# Mutating a helical minibinder against an Xcc1710-like protein

## The starting design

The starting design was a 73-residue minibinder with an N-terminal loop and two helices, all lying against its target, an Xcc1710-like domain-containing protein from Pseudomonadota. Every structure and binding outcome described here was predicted by computer, and none was measured.

Target sequence: MKLHLSDSSGLNVFSGYGEGYVAVNQVRYTDNMIVLPNRIIEHWQASSISQLGMEHFDALLAMQPEIILLGTGTSLQFPDASLMRMILSRDIGFEVMDTQATCRTYNILSSEGRRVAAAILVRSTDG

Starting binder: MEELINLKKDDAEFGIEQFENRQKQFKYLLDNLSDGEDEEDLKLLKKHYKISKEILDIIKKYAERKEKEEEEQ

This is the structural model for those sequences.
């Protein structure tokens, strides 16, 4: 797990997105990642929605988010139902949406002081 | 083709639409769970519905604040 601490006075917010990247606090990231208000996990080892399992969420779940937003890229794709059931069974929200919706919803929830996490496939091998 | 994110009232309205559609889907599923769903799946669906509603309430509160801020400009 690679920890990035933003400015001690600021929270992580999405500032933009485009083909092959998302921007957090105006820094572009081109690999899959997890963003929380006070942490960034780079090089998230998920390669595609179809290959997601609980092991890909271990580090994130240890941070005890209230809700996880799964960003599936330019189009909406749903992970295996067993994964969604396992996360929901822990009283954690789990919402699946495309990149645009993920960035915008995360920014709103984090600005309201909620413990939201965005797990984003910035680069997906499913094409 | 970069798209910049600027949190405005329109962004909150986008979030409201997304979560209202999810609420309708959850309610439809809850109303139609007569065909073999076990109690554990029903409990998880009800939890998801409750959490999704809490998120929608947060986004609506945010939208109301941003609308007031825009009126003051």
């Amino acid at each position: 797990m690679k920890l990035h601490l933003s400015d001690s006075s600021g929270l992580n917010v999405f500032s933009g997105y485009g083909e092959g990247y998302v921007a957090v606090n105006q820094v572009r990231y081109t690999d899959n990642m997890i963003v929380l208000p006070n942490r960034i996990i780079e090089h998230w080892q998920a390669s595609s929605i179809s290959q997601l399992g609980m092991e890909h969420f271990d580090a994130l779940l240890a941070m005890q988010p209230e809700i996880i937003l799964l960003g599936t890229g330019t189009s909406l794709q749903f992970p295996d139902a067993s994964l969604m059931r396992m996360i929901l069974s822990r009283d954690i929200g789990f919402e699946v949406m495309d990149t645009q919706a993920t960035c915008r919803t995360y920014n709103i929830l984090s600005s309201e002081g909620r413990r939201v996490a965005a797990a984003i496939l910035v680069r997906s091998t499913d094409g | 083709m970069e798209e910049l994110i600027n949190l405005k009232k329109d962004d909150a309205e986008f979030g409201i639409e997304q979560f209202e559609n999810r609420q309708k889907q959850f309610k439809y599923l809850l109303d139609n769970l007569s065909d073999g769903e076990d109690e554990e799946d029903l409990k998880l669906l009800k939890k998801h519905y409750k959490i999704s509603k809490e998120i929608l309430d947060i986004i609506k509160k945010y939208a109301e604040r941003k609308e007031k801020e825009e009126e003051e400009q």

The binder's loop formed backbone hydrogen bonds with target Ser15 and Tyr17. On the first helix, binder Asp11 and Arg22 made salt bridges with target Arg104 and Glu95, respectively. The second helix laid Leu44, several isoleucines and Tyr62 across a surface that included target Leu88, Ile108 and Leu109, with salt bridges at either end.

## Lysine 66 to leucine

Predicted affinity rose greatly over the starting design after mutation of lysine 66 to leucine. Neither side chain kept a contact with the target from this position on the second helix. Elsewhere, binder Asp10 gained a hydrogen bond to target Arg104, while binder Ile5 and Leu7 lost some packing. Leucine may have stabilized the helix, but the contacts did not explain so large a gain. The mutation was carried forward.

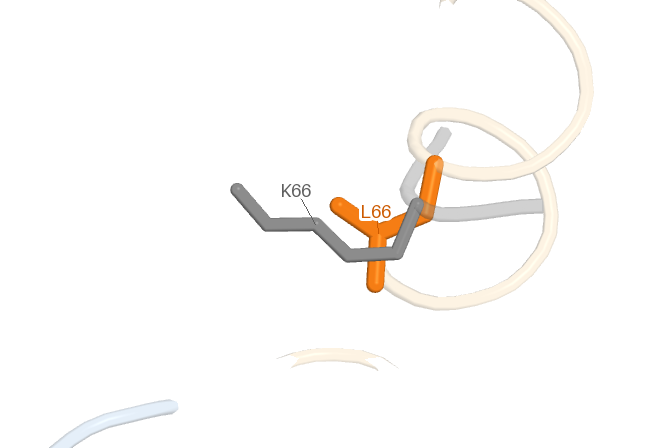
Lysine 66 to leucine, with the old side chain gray and the new one orange; target residues, blue in close-ups, are too distant to appear here. Here and below, any dashes link polar atoms that lie close in one sampled model; the text follows the consensus of the predictions, so the two can differ.

## Leucine 4 to phenylalanine, isoleucine 59 to phenylalanine and tyrosine 62 to arginine

What these three mutations did was sharply reduce predicted binding relative to the best design so far. Loop position 4 still only grazed the target. On the second helix, Phe59 reached target Thr105 as well as Ile108. Binder Tyr62 had rested against target Ile108 and Glu112, whereas Arg62 made a hydrogen bond to Ser111 and a salt bridge with Glu112. Lost aromatic packing or crowding at position 59 could have been responsible. The set was discarded.

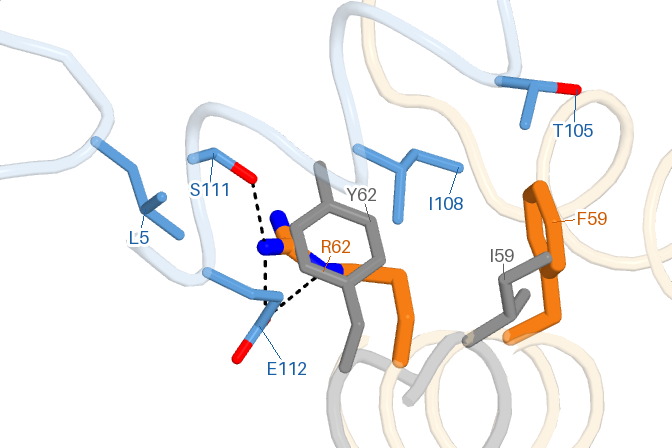
Tyrosine 62 to arginine and isoleucine 59 to phenylalanine, with target Thr105, Ile108, Ser111 and Glu112.

## Alanine 12 to glycine

The alanine 12 to glycine variant was predicted to be a better binder than the best design so far. Ala12, on the first helix, had brushed target Ile108, and glycine made no lasting contact. Binder Asp11 and Phe19 lost some packing, but Arg22 settled against target Glu95, and binder Lys24 and Gln25 against target Phe78. Glycine usually destabilizes helices, yet removing the methyl group may have let this one sit more favorably. The mutation was kept.

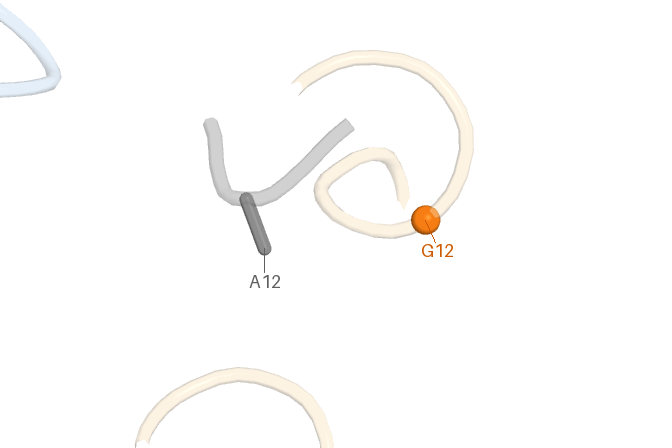
Alanine 12 to glycine, with the old binder laid onto the new pose and no target residue near enough to draw.

## Glutamate 3 to tyrosine, leucine 4 to isoleucine and glutamine 25 to glutamate

Introduced into the best design so far, these mutations produced a large loss in predicted binding. In the loop, Tyr3 kept the backbone hydrogen bond to target Tyr17 and added packing, while position 4 stayed marginal. On the first helix, Gln25 had lain against target Phe78, Met84 and Val96 and hydrogen-bonded to the backbone of Phe94 and Val96. Glu25 held none of these contacts, the pose shifted, and binder Lys24 and Tyr28 left target Phe78.

Glutamine's amide can donate hydrogen bonds to backbone carbonyls, which a charged glutamate cannot. That was a plausible cause, though it was not tested alone. All three mutations were dropped.

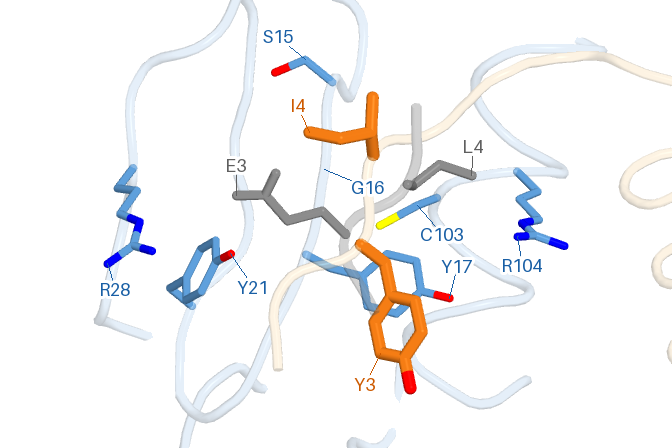
Glutamate 3 to tyrosine and leucine 4 to isoleucine, with target Ser15, Gly16, Tyr17 and their neighbors.

## Lysine 47 to glutamate

For this binder, lysine 47 to glutamate was roughly neutral in predicted binding. The charge reversal on the second helix removed a salt bridge with target Asp91. Exposed salt bridges compete with water, which may be why this one counted for little. The best design so far retained lysine.

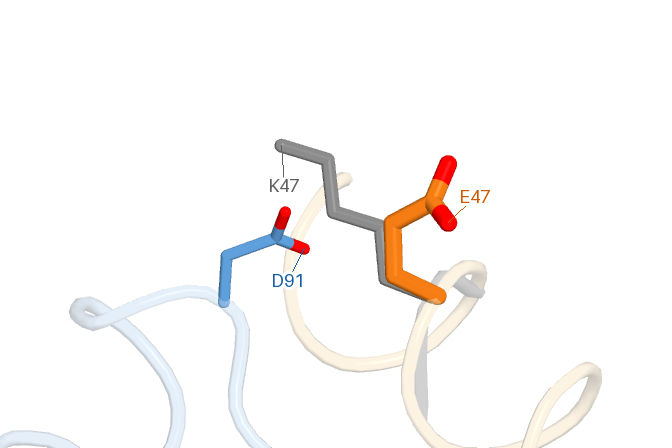
Lysine 47 to glutamate, with target Asp91.

## Glutamate 3 to tyrosine, leucine 4 to isoleucine and glutamine 18 to glutamate

Introducing these mutations lowered predicted binding from that of the best design so far. Binder Tyr3 again lay against target Tyr17, and position 18 on the first helix touched the target only lightly in either form. Binder Asp11 lost its salt bridge with target Arg104. The same loop mutations had fared worse alongside Glu25, which suggested that position 25 tolerated glutamate less well than position 18. This set was also dropped.

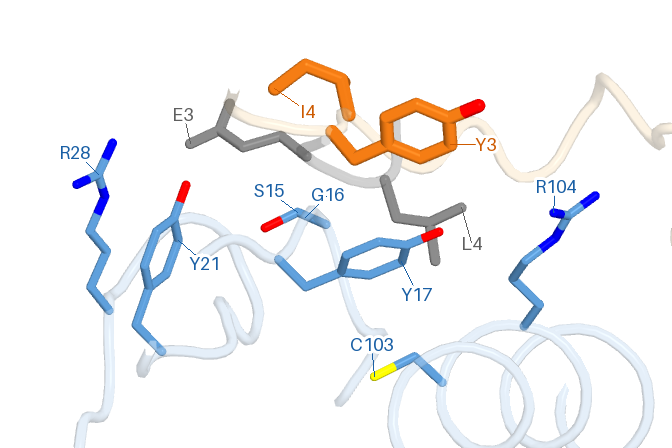
Glutamate 3 to tyrosine and leucine 4 to isoleucine, with target residues including Ser15, Tyr17 and Arg104.

## Asparagine 6 to histidine

Computed affinity stayed near that of the best design so far after asparagine 6 to histidine. Neither residue engaged the target steadily from this loop position, so there was probably little to gain or lose. Asparagine stayed.

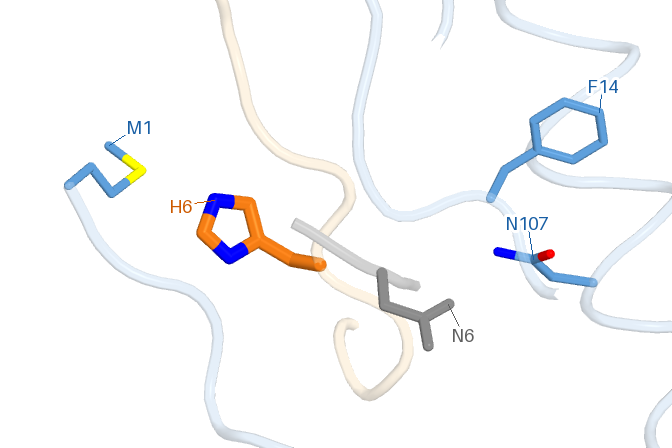
Asparagine 6 to histidine, with target Met1, Phe14 and Asn107.

## Arginine 65 to tyrosine

Arginine 65 to tyrosine essentially left predicted binding as it was. Late in the second helix, a salt bridge with target Glu112 gave way to packing against target Leu3, and binder Leu44 gained contact with target Arg85. These changes may have offset one another. The mutation was not kept.

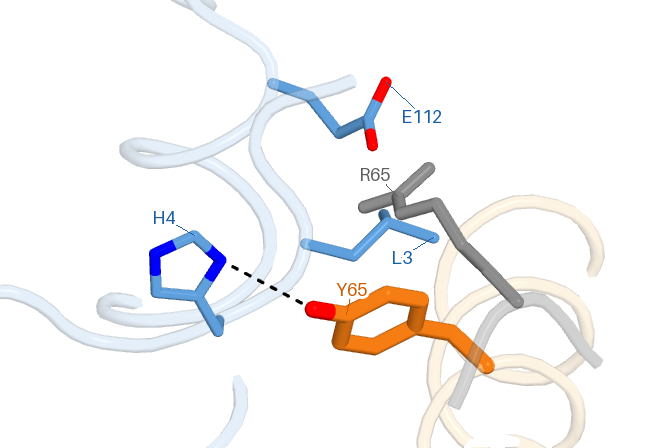
Arginine 65 to tyrosine, with target Leu3, His4 and Glu112.

## Leucine 4 to glutamate

The leucine 4 to glutamate variant was modelled as about as good a binder as the best design so far. Both residues only skimmed target Ser15 and Gly16. Tolerance of a charge in place of a hydrophobic group suggested that this loop side chain mostly faced solvent. Leucine was retained.

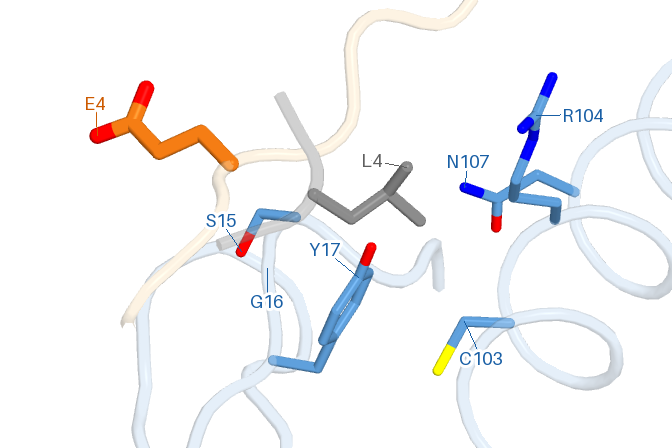
Leucine 4 to glutamate, with target Ser15, Gly16, Tyr17 and nearby residues.

## Isoleucine 58 to aspartate

Placed in the best design so far, isoleucine 58 to aspartate produced no net change in predicted binding. Ile58, on the second helix, had contacted target Leu109, Glu112 and Arg114. Aspartate still touched the first two and formed a salt bridge with Arg114, but its charge sat close to Glu112. Attraction and repulsion may have cancelled. The mutation was set aside.

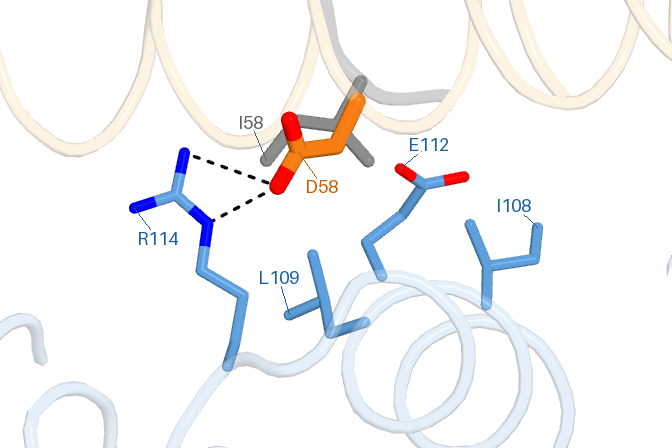
Isoleucine 58 to aspartate, with target Ile108, Leu109, Glu112 and Arg114.

## Methionine 1 to asparagine, leucine 44 to phenylalanine and isoleucine 51 to valine

Together, these mutations helped predicted binding relative to the best design so far. On the second helix, Phe44 covered target Arg85 in addition to Leu88 and Ser89, while the shorter Val51 eased away from target Gly93. Asn1 gave up methionine's faint contacts near target Tyr17. Binder Glu3, Asp11 and Leu29 each lost an interaction too. The broader ring could have helped, but no single mutation could be credited. All three were carried forward.

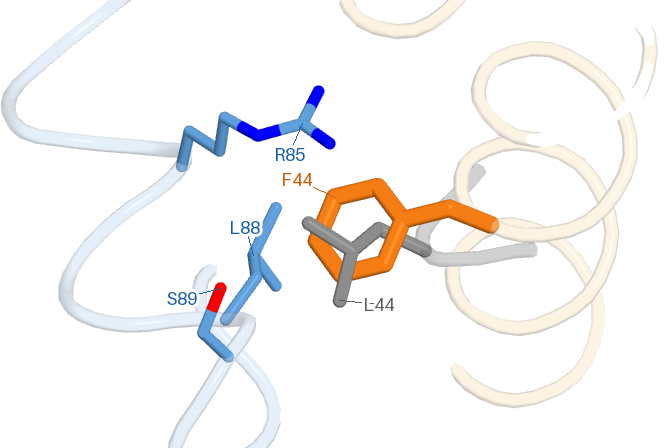
Leucine 44 to phenylalanine, with target Arg85, Leu88 and Ser89.

## Glycine 15 to leucine

Introducing glycine 15 to leucine lowered predicted binding far below that of the best design so far. Neither residue held a target contact, but others on the first helix changed partners. Binder Arg22 lost its packing against target Glu95 and its hydrogen bond to the Val96 backbone, while binder Gln18 and Asn21 gained contacts. The added bulk may have disturbed the seating of the helix. Glycine stayed.

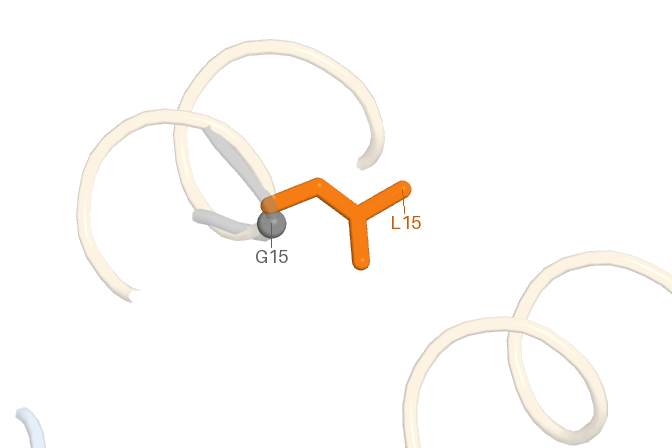
Glycine 15 to leucine, with no target residue close enough to show.

## Phenylalanine 44 to leucine, glutamate 70 to leucine and glutamate 72 to asparagine

Predicted affinity was maintained after these mutations, with the best design so far as reference. Leu44 lost target Arg85 but kept Leu88 and Ser89, and binder Asp11 and Leu29 recovered their interactions. Positions 70 and 72, at the end of the second helix, remained unengaged. Phenylalanine therefore seemed dispensable, although the accompanying mutations could have masked a cost. The set was not adopted.

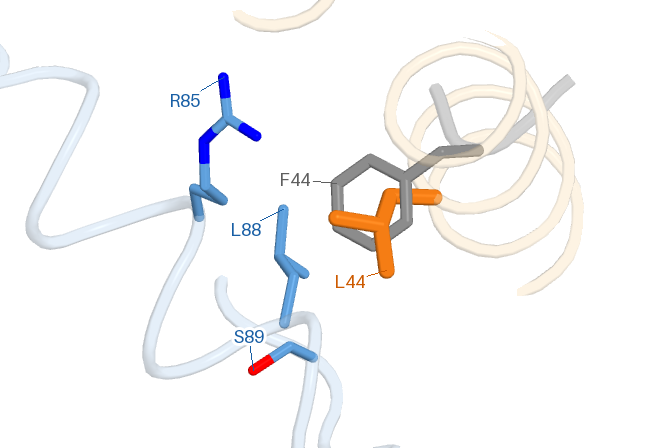
Phenylalanine 44 to leucine, with target Arg85, Leu88 and Ser89.

## Tyrosine 28 to tryptophan

What tyrosine 28 to tryptophan did was greatly weaken the predicted binding of the best design so far. Tyr28, on the first helix, had nestled against target Phe78, Ala81 and Met84 and hydrogen-bonded to the Pro79 backbone. Tryptophan spread over Pro79 and Asp80 as well, but lost that bond. The extra surface apparently could not replace tyrosine's fit and hydroxyl group. Tyrosine was retained.

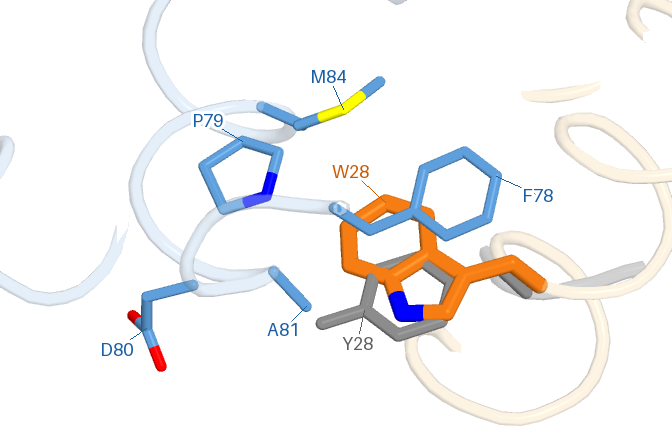
Tyrosine 28 to tryptophan, with target Phe78, Pro79, Asp80, Ala81 and Met84.

## Isoleucine 59 to leucine

The isoleucine 59 to leucine variant was predicted to be a far worse binder than the best design so far. Ile59, on the second helix, had only lightly touched target Thr105 and Ile108. With leucine the binder could not be placed reliably, so no new contacts could be interpreted. Isoleucine's particular shape may have mattered, which would also fit the earlier design containing Phe59. The mutation was discarded.

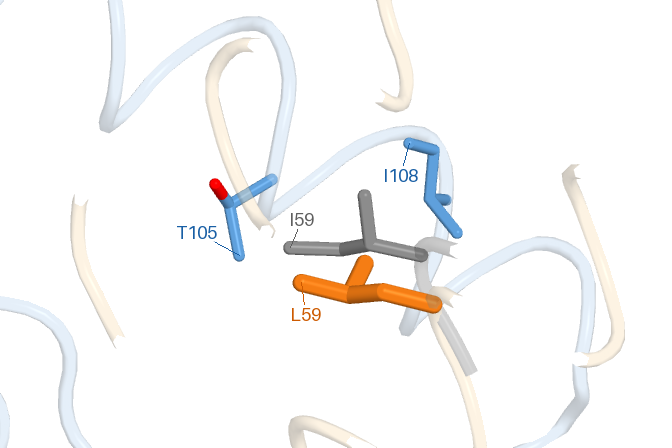
Isoleucine 59 to leucine, with target Thr105 and Ile108.

## Glutamate 69 to isoleucine

Added to the best design so far, glutamate 69 to isoleucine produced a large loss in computed binding. Neither residue made a persistent target contact from near the end of the second helix, so the contacts left this result unexplained. Glutamate stayed.

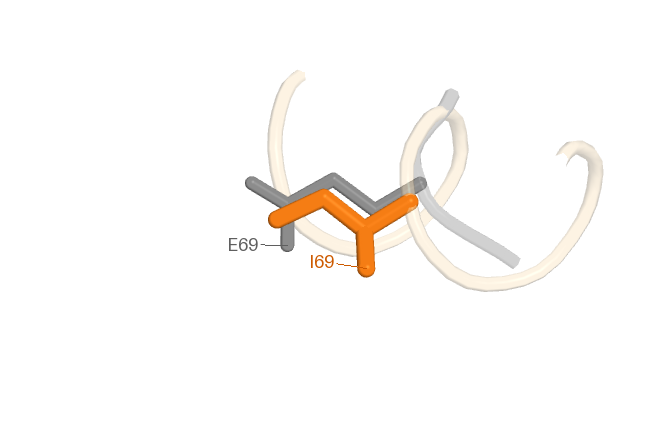
Glutamate 69 to isoleucine, with no target residue within drawing range.

## The final design and what the target wants

The best design overall combined methionine 1 to asparagine, alanine 12 to glycine, leucine 44 to phenylalanine, isoleucine 51 to valine and lysine 66 to leucine. It was predicted to bind far better than the starting design, with a confidently modelled interface.

Final binder: NEELINLKKDDGEFGIEQFENRQKQFKYLLDNLSDGEDEEDLKFLKKHYKVSKEILDIIKKYAERLEKEEEEQ

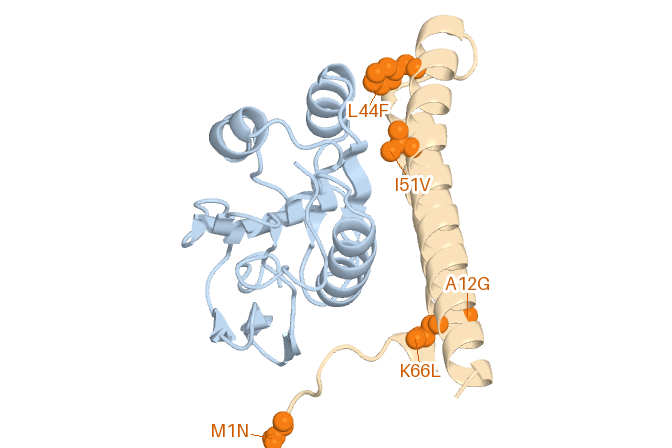
The whole final complex, with the target pale blue, the binder pale orange and side chains that differ from the start as orange spheres.

On the first helix, the predictions favored side chains that both packed and hydrogen-bonded to the target's backbone: binder Arg22 at target Glu95 and Val96, Gln25 at target Phe94 and Val96, and Tyr28 at target Phe78 and Pro79. They also favored glycine at binder positions 12 and 15.

On the second helix, the favored designs placed phenylalanine or leucine at position 44 against target Leu88, Ile55 against target Ile67 and Leu109, and Tyr62 against target Ile108, with isoleucine at position 59. Binder positions 4, 6, 47, 58 and 65 each tolerated a substitution, even where it removed a salt bridge.

The predictions argued against leucine at binder position 15 or 59, tryptophan at 28, isoleucine at 69 and, less certainly, glutamate at 25. They strongly favored leucine at 66, so even positions without target contacts deserved attention.